# Side-chain replacements in a minibinder for an HTH marR-type domain-containing protein

Target, an HTH marR-type domain-containing protein: MSQYHDLLVALRKITRAIDMHSKKLAKDTGLTAPQLLVLQSVAGAKRAKPSDIARQVHLSQATITSIVDRLVRAGLVVRERNEHDRRSLEVVITEEGKRRLVDAPELLQEGFLSSFNGLADWEKSLLVSSMQKVAFMMNADNLDAAPILQVGDISDPGT

Starting minibinder: SENEEVFIGLFFNVLVFARDAGGDPEARREAERQMEDSLREAAPRLTPSSVSIIRSFISFIFNQ

Co-folded model of the target and the binder:
Amino acid sequence: MSQYHDLLVALRKITRAIDMHSKKLAKDTGLTAPQLLVLQSVAGAKRAKPSDIARQVHLSQATITSIVDRLVRAGLVVRERNEHDRRSLEVVITEEGKRRLVDAPELLQEGFLSSFNGLADWEKSLLVSSMQKVAFMMNADNLDAAPILQVGDISDPGT
Amino acid sequence: SENEEVFIGLFFNVLVFARDAGGDPEARREAERQMEDSLREAAPRLTPSSVSIIRSFISFIFNQ
Repeated sequence: MSQYHDLLVALRKITRAIDMHSKKLAKDTGLTAPQLLVLQSVAGAKRAKPSDIARQVHLSQATITSIVDRLVRAGLVVRERNEHDRRSLEVVITEEGKRRLVDAPELLQEGFLSSFNGLADWEKSLLVSSMQKVAFMMNADNLDAAPILQVGDISDPGT
Repeated sequence: SENEEVFIGLFFNVLVFARDAGGDPEARREAERQMEDSLREAAPRLTPSSVSIIRSFISFIFNQ
């Protein structure tokens, strides 16, 4: 069996892990993974500026605003003015938001990052280089006609 | 390092947002814009190579 087959199996396992965790999060909490990541960021800071949340979770401020709007509508966070700078709004977790986090499963990114940070420097470098090569090969070969990575395409990458 | 942590975070965000958008074309276009914006804001904390790779990954995953 070729190393190419082993690579495809690894890619499918990654995709399956994302899908399984997303389904579990939705079932257990009613939240998407981005929503849970933001809610955890707010809870950890007690009160957080949108810009700090965006930097911590690696999303644009516009994306954070959209996610926070949904969390506010769900009653999980509120926006409060900073007492010392009334033009500054901060995001604060509610009691319902805290309750929602109590039994939330660990985010896939959290577990992966924790494990990654425990690796030796040479192991980290090997993983980063390998993933960069895979991403490069997927883009270089797929610019013309190759199927996209999503499951369910009917053999037409241009659907 | 900061580059590695940001790269991994963006990589997972692209996969998670693409999965969350599903097959709905409007939701996929919005998710793609969100990932492009997120890469642009994170770019100062990434090497140029990492920026290029994530940009290509977004294009590949969200192929329009």

All structures and binding outcomes described here were computed, and none was measured.

## Val16Gln

Val16, in the binder's first helix, rested against the target's Pro34. With glutamine there, predicted affinity increased. The longer side chain reached the target's Ala33 and hydrogen-bonded to its Gln109, suggesting that the site suited a polar group with some reach. This candidate became the current lead.

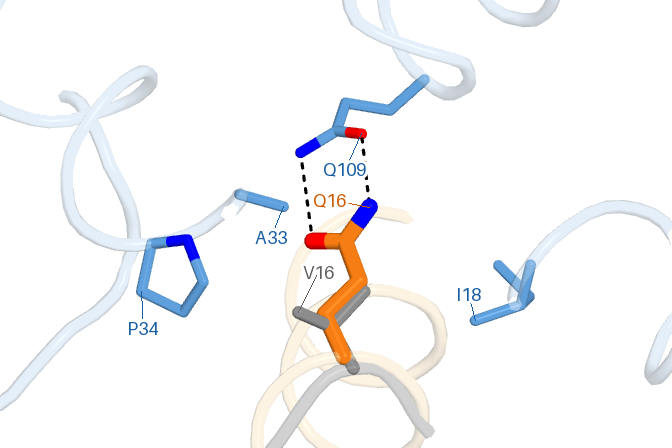
Val16Gln near target Ile18, Ala33, Pro34 and Gln109, with the old side chain gray, the new one orange and target residues blue. The close-ups each come from a single predicted structure, whose polar contacts are dashed; the text follows the consensus of the predictions, so the two can differ.

## Phe12His

The binder's Phe12, also in helix 1, touched target Ile18, Gln109 and Phe112. Histidine was predicted to weaken binding greatly and was discarded. It kept only the Gln109 contact, and binder Gln16 lost its hydrogen bond. A smaller, more polar ring was probably a poor match for the two hydrophobic neighbors.

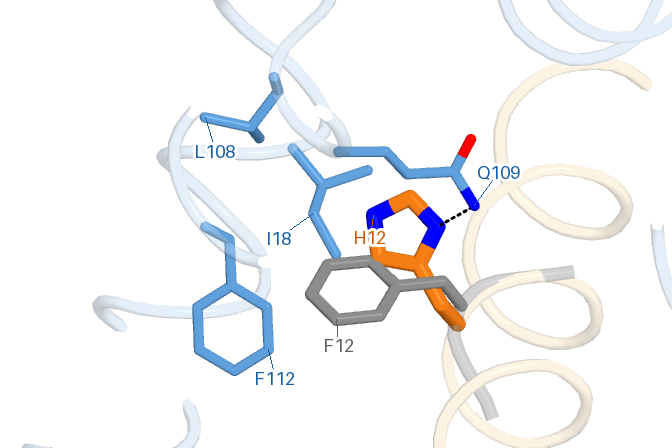
Phe12His beside target Ile18, Leu108, Gln109 and Phe112.

## Phe17Tyr and Gln34Asn

Binder Phe17 lay against target Pro34, Leu59 and Thr63, and Gln34 in helix 2 also met Thr63. The pair ranked worse and was dropped. Tyr17 lost Thr63 and the shorter Asn34 only grazed it, so either replacement could have loosened this patch.

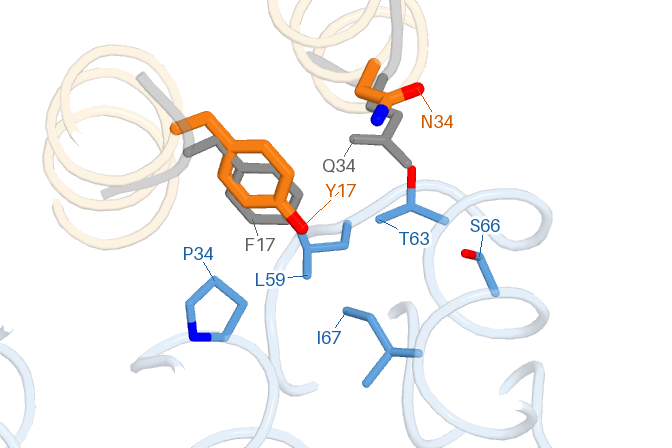
Phe17Tyr and Gln34Asn around target Pro34, Leu59 and Thr63.

## Phe12Leu and Glu41Thr

Alongside Phe12, this candidate changed Glu41 in helix 2, which touched target Ser60 and hydrogen-bonded to the backbone of Gln61. Predicted affinity decreased sharply, and the current lead stood. Leu12 retained only target Gln109, while Thr41 lost the hydrogen bond and scarcely reached Ser60. Leucine's hydrophobicity did not preserve the ring's contacts, though both replacements may have contributed.

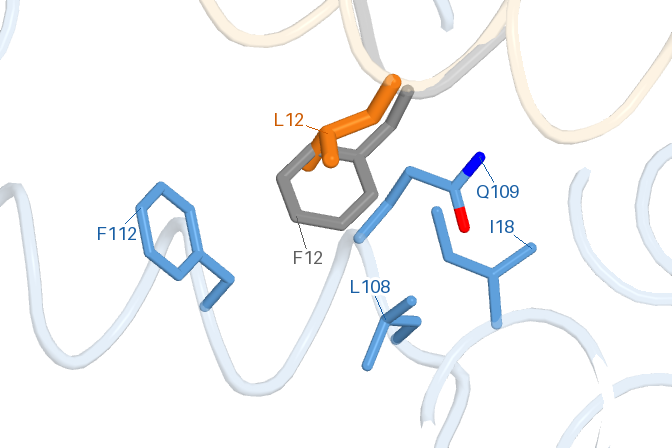
Phe12Leu beside target Ile18, Gln109 and Phe112.

## Gly9Asn and Ser56Lys

Binder Gly9 skirted target His58, and Ser56 in helix 3 hydrogen-bonded to target Asn139. The candidate ranked about the same and was not adopted. Asn9 met His58 more fully and Lys56 bonded to Asn139 through a backbone hydrogen bond, so added contact brought no evident gain.

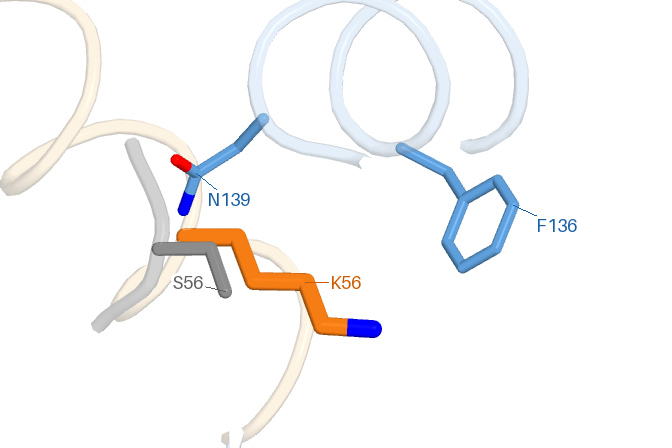
Ser56Lys near target Phe136 and Asn139.

## Arg19Ala and Met35Tyr

Binder Arg19 touched target Ile18 and Ser22 and formed a salt bridge with Asp19, while Met35 in helix 2 brushed target Leu59. These replacements were computed to be highly unfavorable and were rejected. The binder could not be placed reliably, leaving no contacts to interpret. Losing arginine's reach or adding tyrosine's bulk might have been responsible.

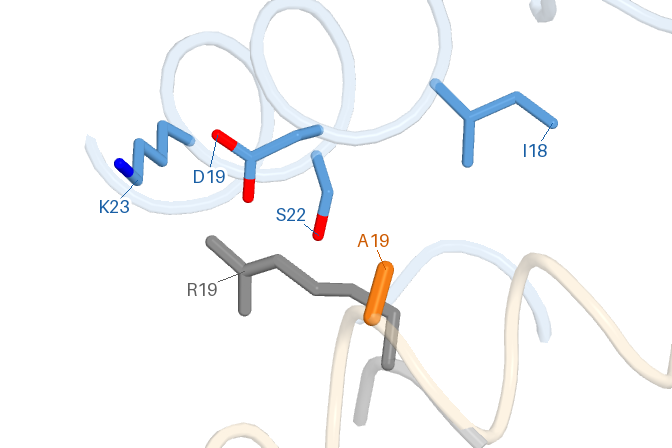
Arg19Ala with target Ile18, Asp19, Ser22 and Lys23.

## Arg19His and Val51Arg

The salt-bridging Arg19 was now replaced together with Val51, a helix 3 residue without lasting target contact. The combination was predicted to strengthen binding and became the current lead. His19 kept target Ile18 and hydrogen-bonded to Asp19, so the salt bridge appeared dispensable. Binder Gln16 switched its hydrogen bond from target Gln109 to Ser22. Arg51 made no lasting contact, which made histidine the likelier contributor, although it was not tested alone.

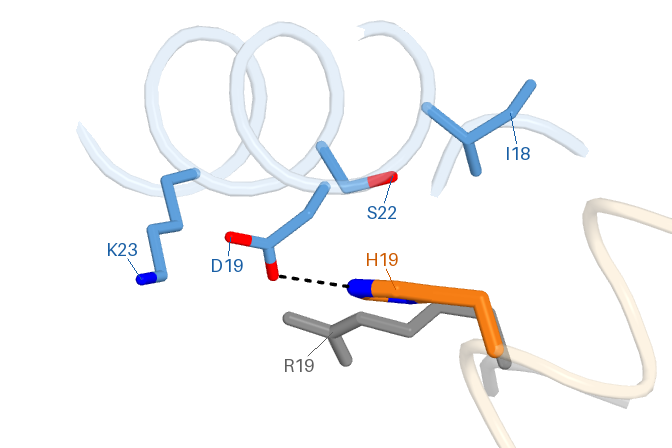
Arg19His with target Ile18, Asp19, Ser22 and Lys23.

## Asn13Leu and Phe60Asp

Binder Asn13 hydrogen-bonded to the backbone of target Val57 and His58 and touched Leu59. Phe60, in helix 3, lay against target Met138. The candidate ranked far worse and was set aside. Leu13 kept Leu59 but had no polar side-chain group for the backbone, and Asp60 met Asn139 instead of Met138. Either the lost hydrogen bonds or the lost hydrophobic contact could explain the decline.

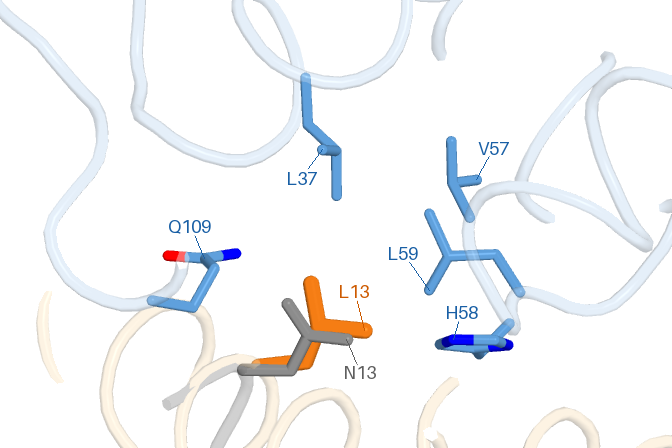
Asn13Leu near target Val57, His58 and Leu59.

## Leu10Phe

Leu10 in the binder's first helix sat against target His58. Phenylalanine was expected to hurt binding, so leucine stayed. Despite its size, the ring made only glancing contact with His58, perhaps because its rigid shape fitted less well.

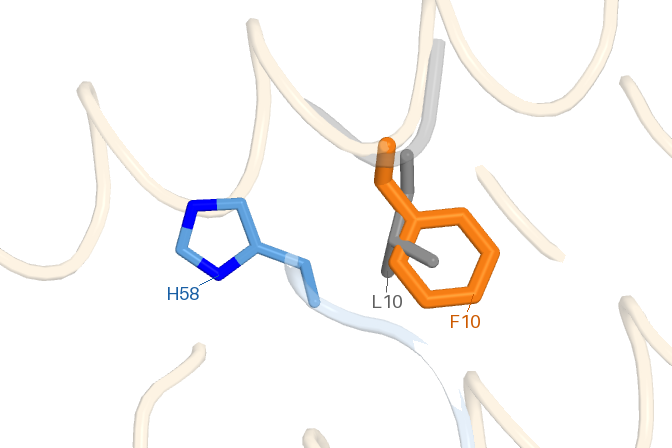
Leu10Phe next to target His58.

## Phe12Asn and Leu15Phe

In the current lead, Phe12 touched target Ile18, Leu108, Gln109 and Phe112, and binder Leu15 shared Ile18. Predicted affinity decreased steeply, and neither replacement was kept. Phe15 still met Ile18. Asn12 gained a hydrogen bond to Gln109 but lost all three hydrophobic partners, probably the costlier part of the exchange.

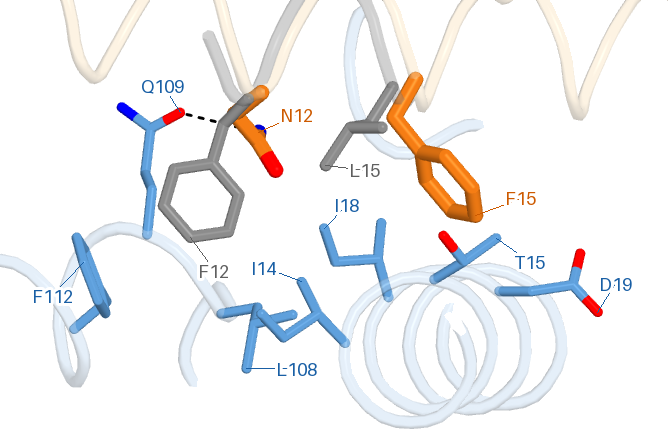
Phe12Asn and Leu15Phe around target Ile18, Leu108, Gln109 and Phe112.

## Phe12Ile and Gln16Ala

Here Phe12 changed along with Gln16, which hydrogen-bonded to target Ser22 and touched Ala33 and Pro34. The pair was computed to be strongly unfavorable, leaving the current lead in place. Ile12 held target Gln109 and Phe112 but lost Ile18 and Leu108, and Ala16 kept only Pro34. Like the other substitutes at position 12, isoleucine seemed unable to span the patch, though the loss of Gln16 may also have mattered.

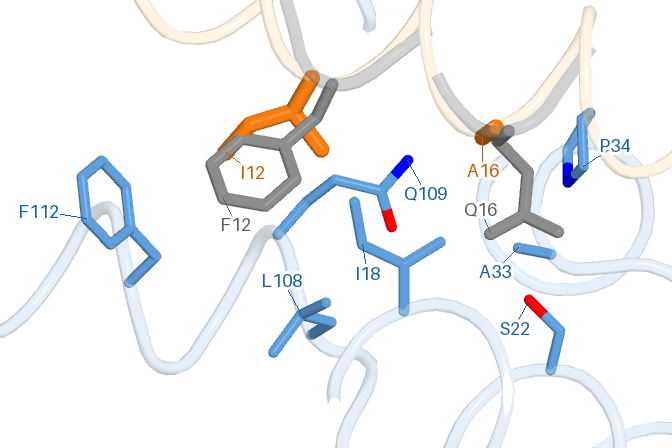
Phe12Ile and Gln16Ala among target Ile18, Ser22, Pro34, Gln109 and Phe112.

## Ser50Gln and Ile53Ala

In helix 3, binder Ser50 had no persistent target contact, while Ile53 touched target Gln132 and Ala135. This candidate ranked better and took over as the current lead. Gln50 hydrogen-bonded to Gln132, which Ala53 still touched. Binder Phe57 gained target Ala135, and binder Glu4 and Phe7 gained Val128. The new bond, closer seating allowed by alanine, or both may have helped.

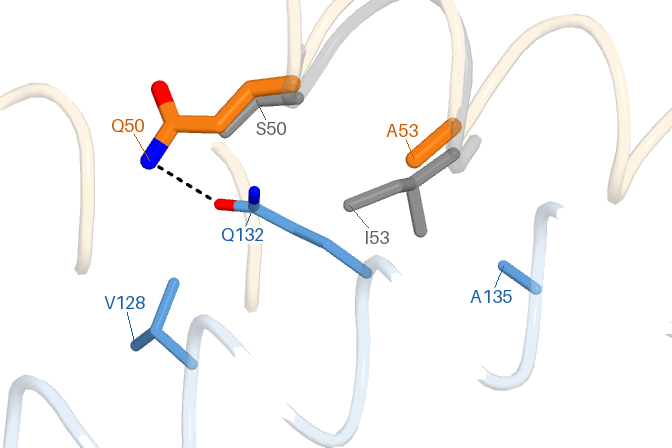
Ser50Gln and Ile53Ala near target Val128, Gln132 and Ala135.

## Glu41Asp and Ile61Met

Binder Glu41 contacted target Ser60 and the Gln61 backbone, whereas Ile61 in helix 3 had no regular partner on the target. Predicted affinity was essentially unchanged, and the current lead remained. Asp41 kept Ser60 without the hydrogen bond, and Met61 found no partner. That bond therefore seemed to matter little, which cast more suspicion on Phe12Leu in the earlier pairing with Glu41Thr.

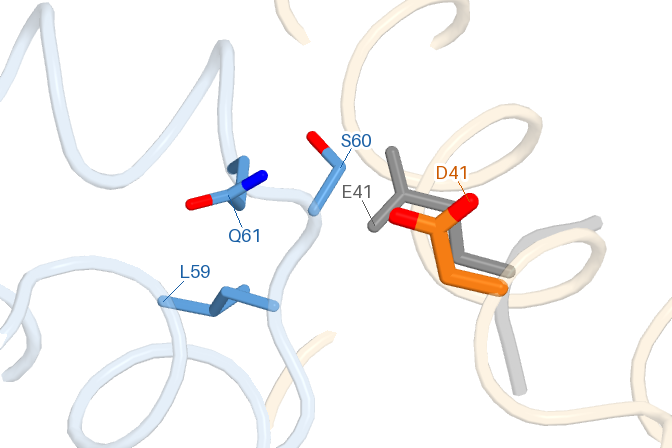
Glu41Asp beside target Leu59, Ser60 and Gln61.

## Ala18Pro and Ala53Val

Binder Ala18 in helix 1 made no sustained target contact, and Ala53 touched target Gln132. The replacements were expected to hurt binding badly and were not retained. Pro18 met target Thr32 and Pro34 and Val53 kept Gln132, but the binder shifted, and its Phe7 lost target Val128 and Met131. Proline lacks the backbone hydrogen a helix needs and was the likelier cause, since earlier leads had accommodated isoleucine at position 53.

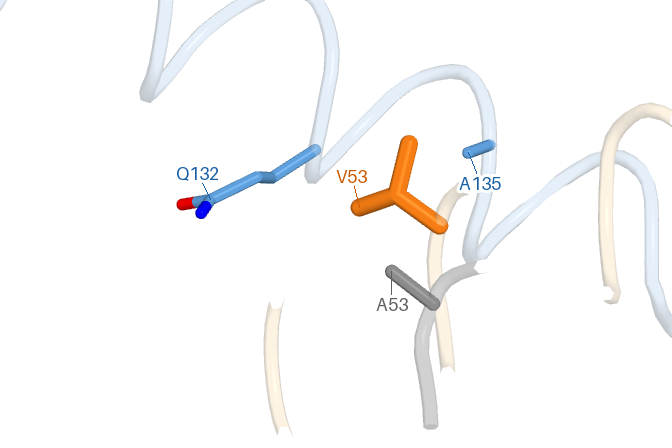
Ala53Val near target Gln132 and Ala135.

## Glu5Arg and Phe57Leu

Binder Glu5 touched target Leu113, and Phe57 lay across target Ala135 and Met138. The pair was computed to be roughly neutral and was not carried forward. Arg5 only brushed target His58, and Leu57 only brushed Met138. Binder Ile8 picked up Leu113, but the contacts did not clearly explain why the losses were tolerated.

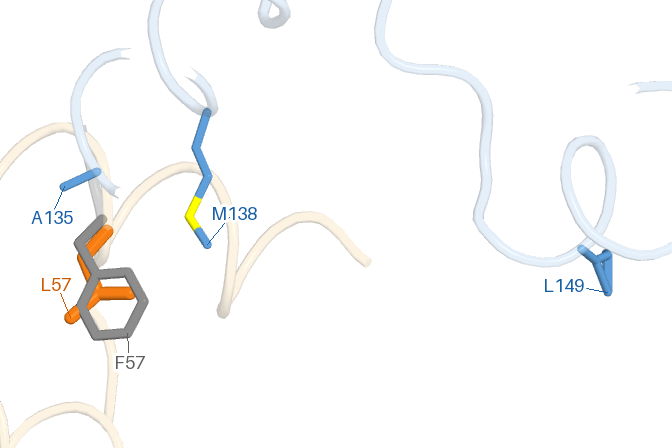
Phe57Leu near target Ala135, Met138 and Leu149.

## Ile8Asp and Asp20Ser

Binder Ile8 nestled against target Phe112 and Phe116, while Asp20 lightly touched target Ser22, Thr32 and Pro34. This candidate was predicted to weaken binding severely and was rejected. Asp8 held no stable contact, Ser20 just grazed Thr32, and the binder moved. Placing a charge against two aromatic rings was the more plausible cause, although it was not isolated.

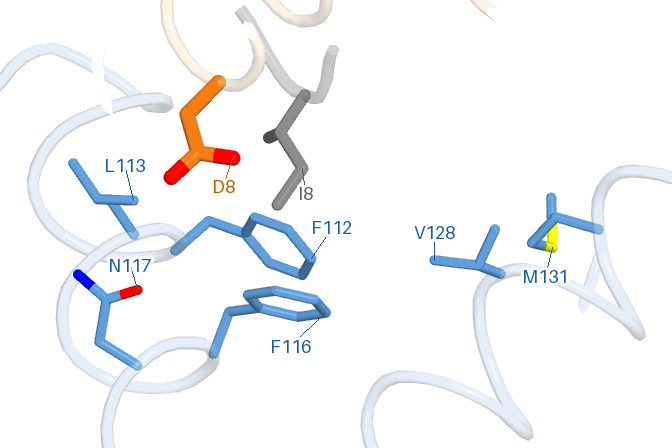
Ile8Asp facing target Phe112, Leu113 and Phe116.

## The final design

The best design came from the Ser50Gln and Ile53Ala candidate and also carried Val16Gln, Arg19His and Val51Arg. It ranked far better than the start, with a confidently predicted interface.

Final sequence: SENEEVFIGLFFNVLQFAHDAGGDPEARREAERQMEDSLREAAPRLTPSQRSAIRSFISFIFNQ

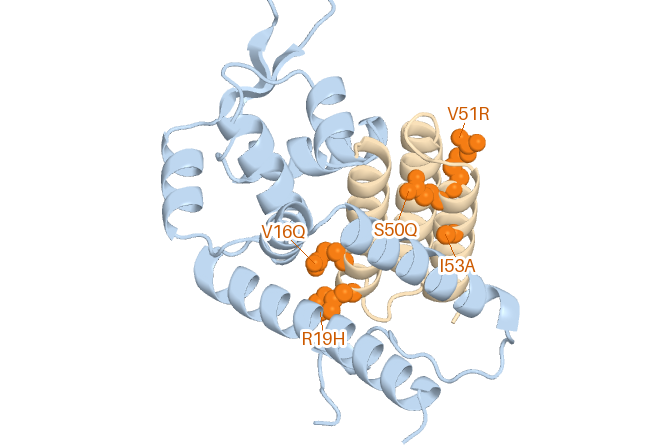
The final complex, with the target pale blue, the binder pale orange and side chains that differ from the start as orange spheres.

## What the predictions favor for this target

Helix 1 carried most of the interface. The predictions favored phenylalanine at binder position 12, facing target Ile18, Gln109 and Phe112, and hydrophobic Ile8 against target Phe112 and Phe116. Leucine suited position 10 beside target His58, and binder Phe17 covered target Pro34, Leu59 and Thr63. Binder Phe7 and Phe11 met target Met131 but were never varied.

Around these contacts, the predictions favored polar side chains able to reach a partner: binder Gln16 to target Ser22, His19 to Asp19, Asn13 to the Val57 and His58 backbone, and Gln50, paired with a small Ala53, to Gln132. Of these, only Gln16 was tested alone. Binder positions 5, 9, 41, 56, 57 and 61 tolerated the paired changes that left the ranking level.

The predictions argued most consistently against smaller or more polar residues at position 12. On evidence from paired replacements, they also discouraged charge at positions 8 and 60, leucine at 13, alanine at 19 and proline within helix 1.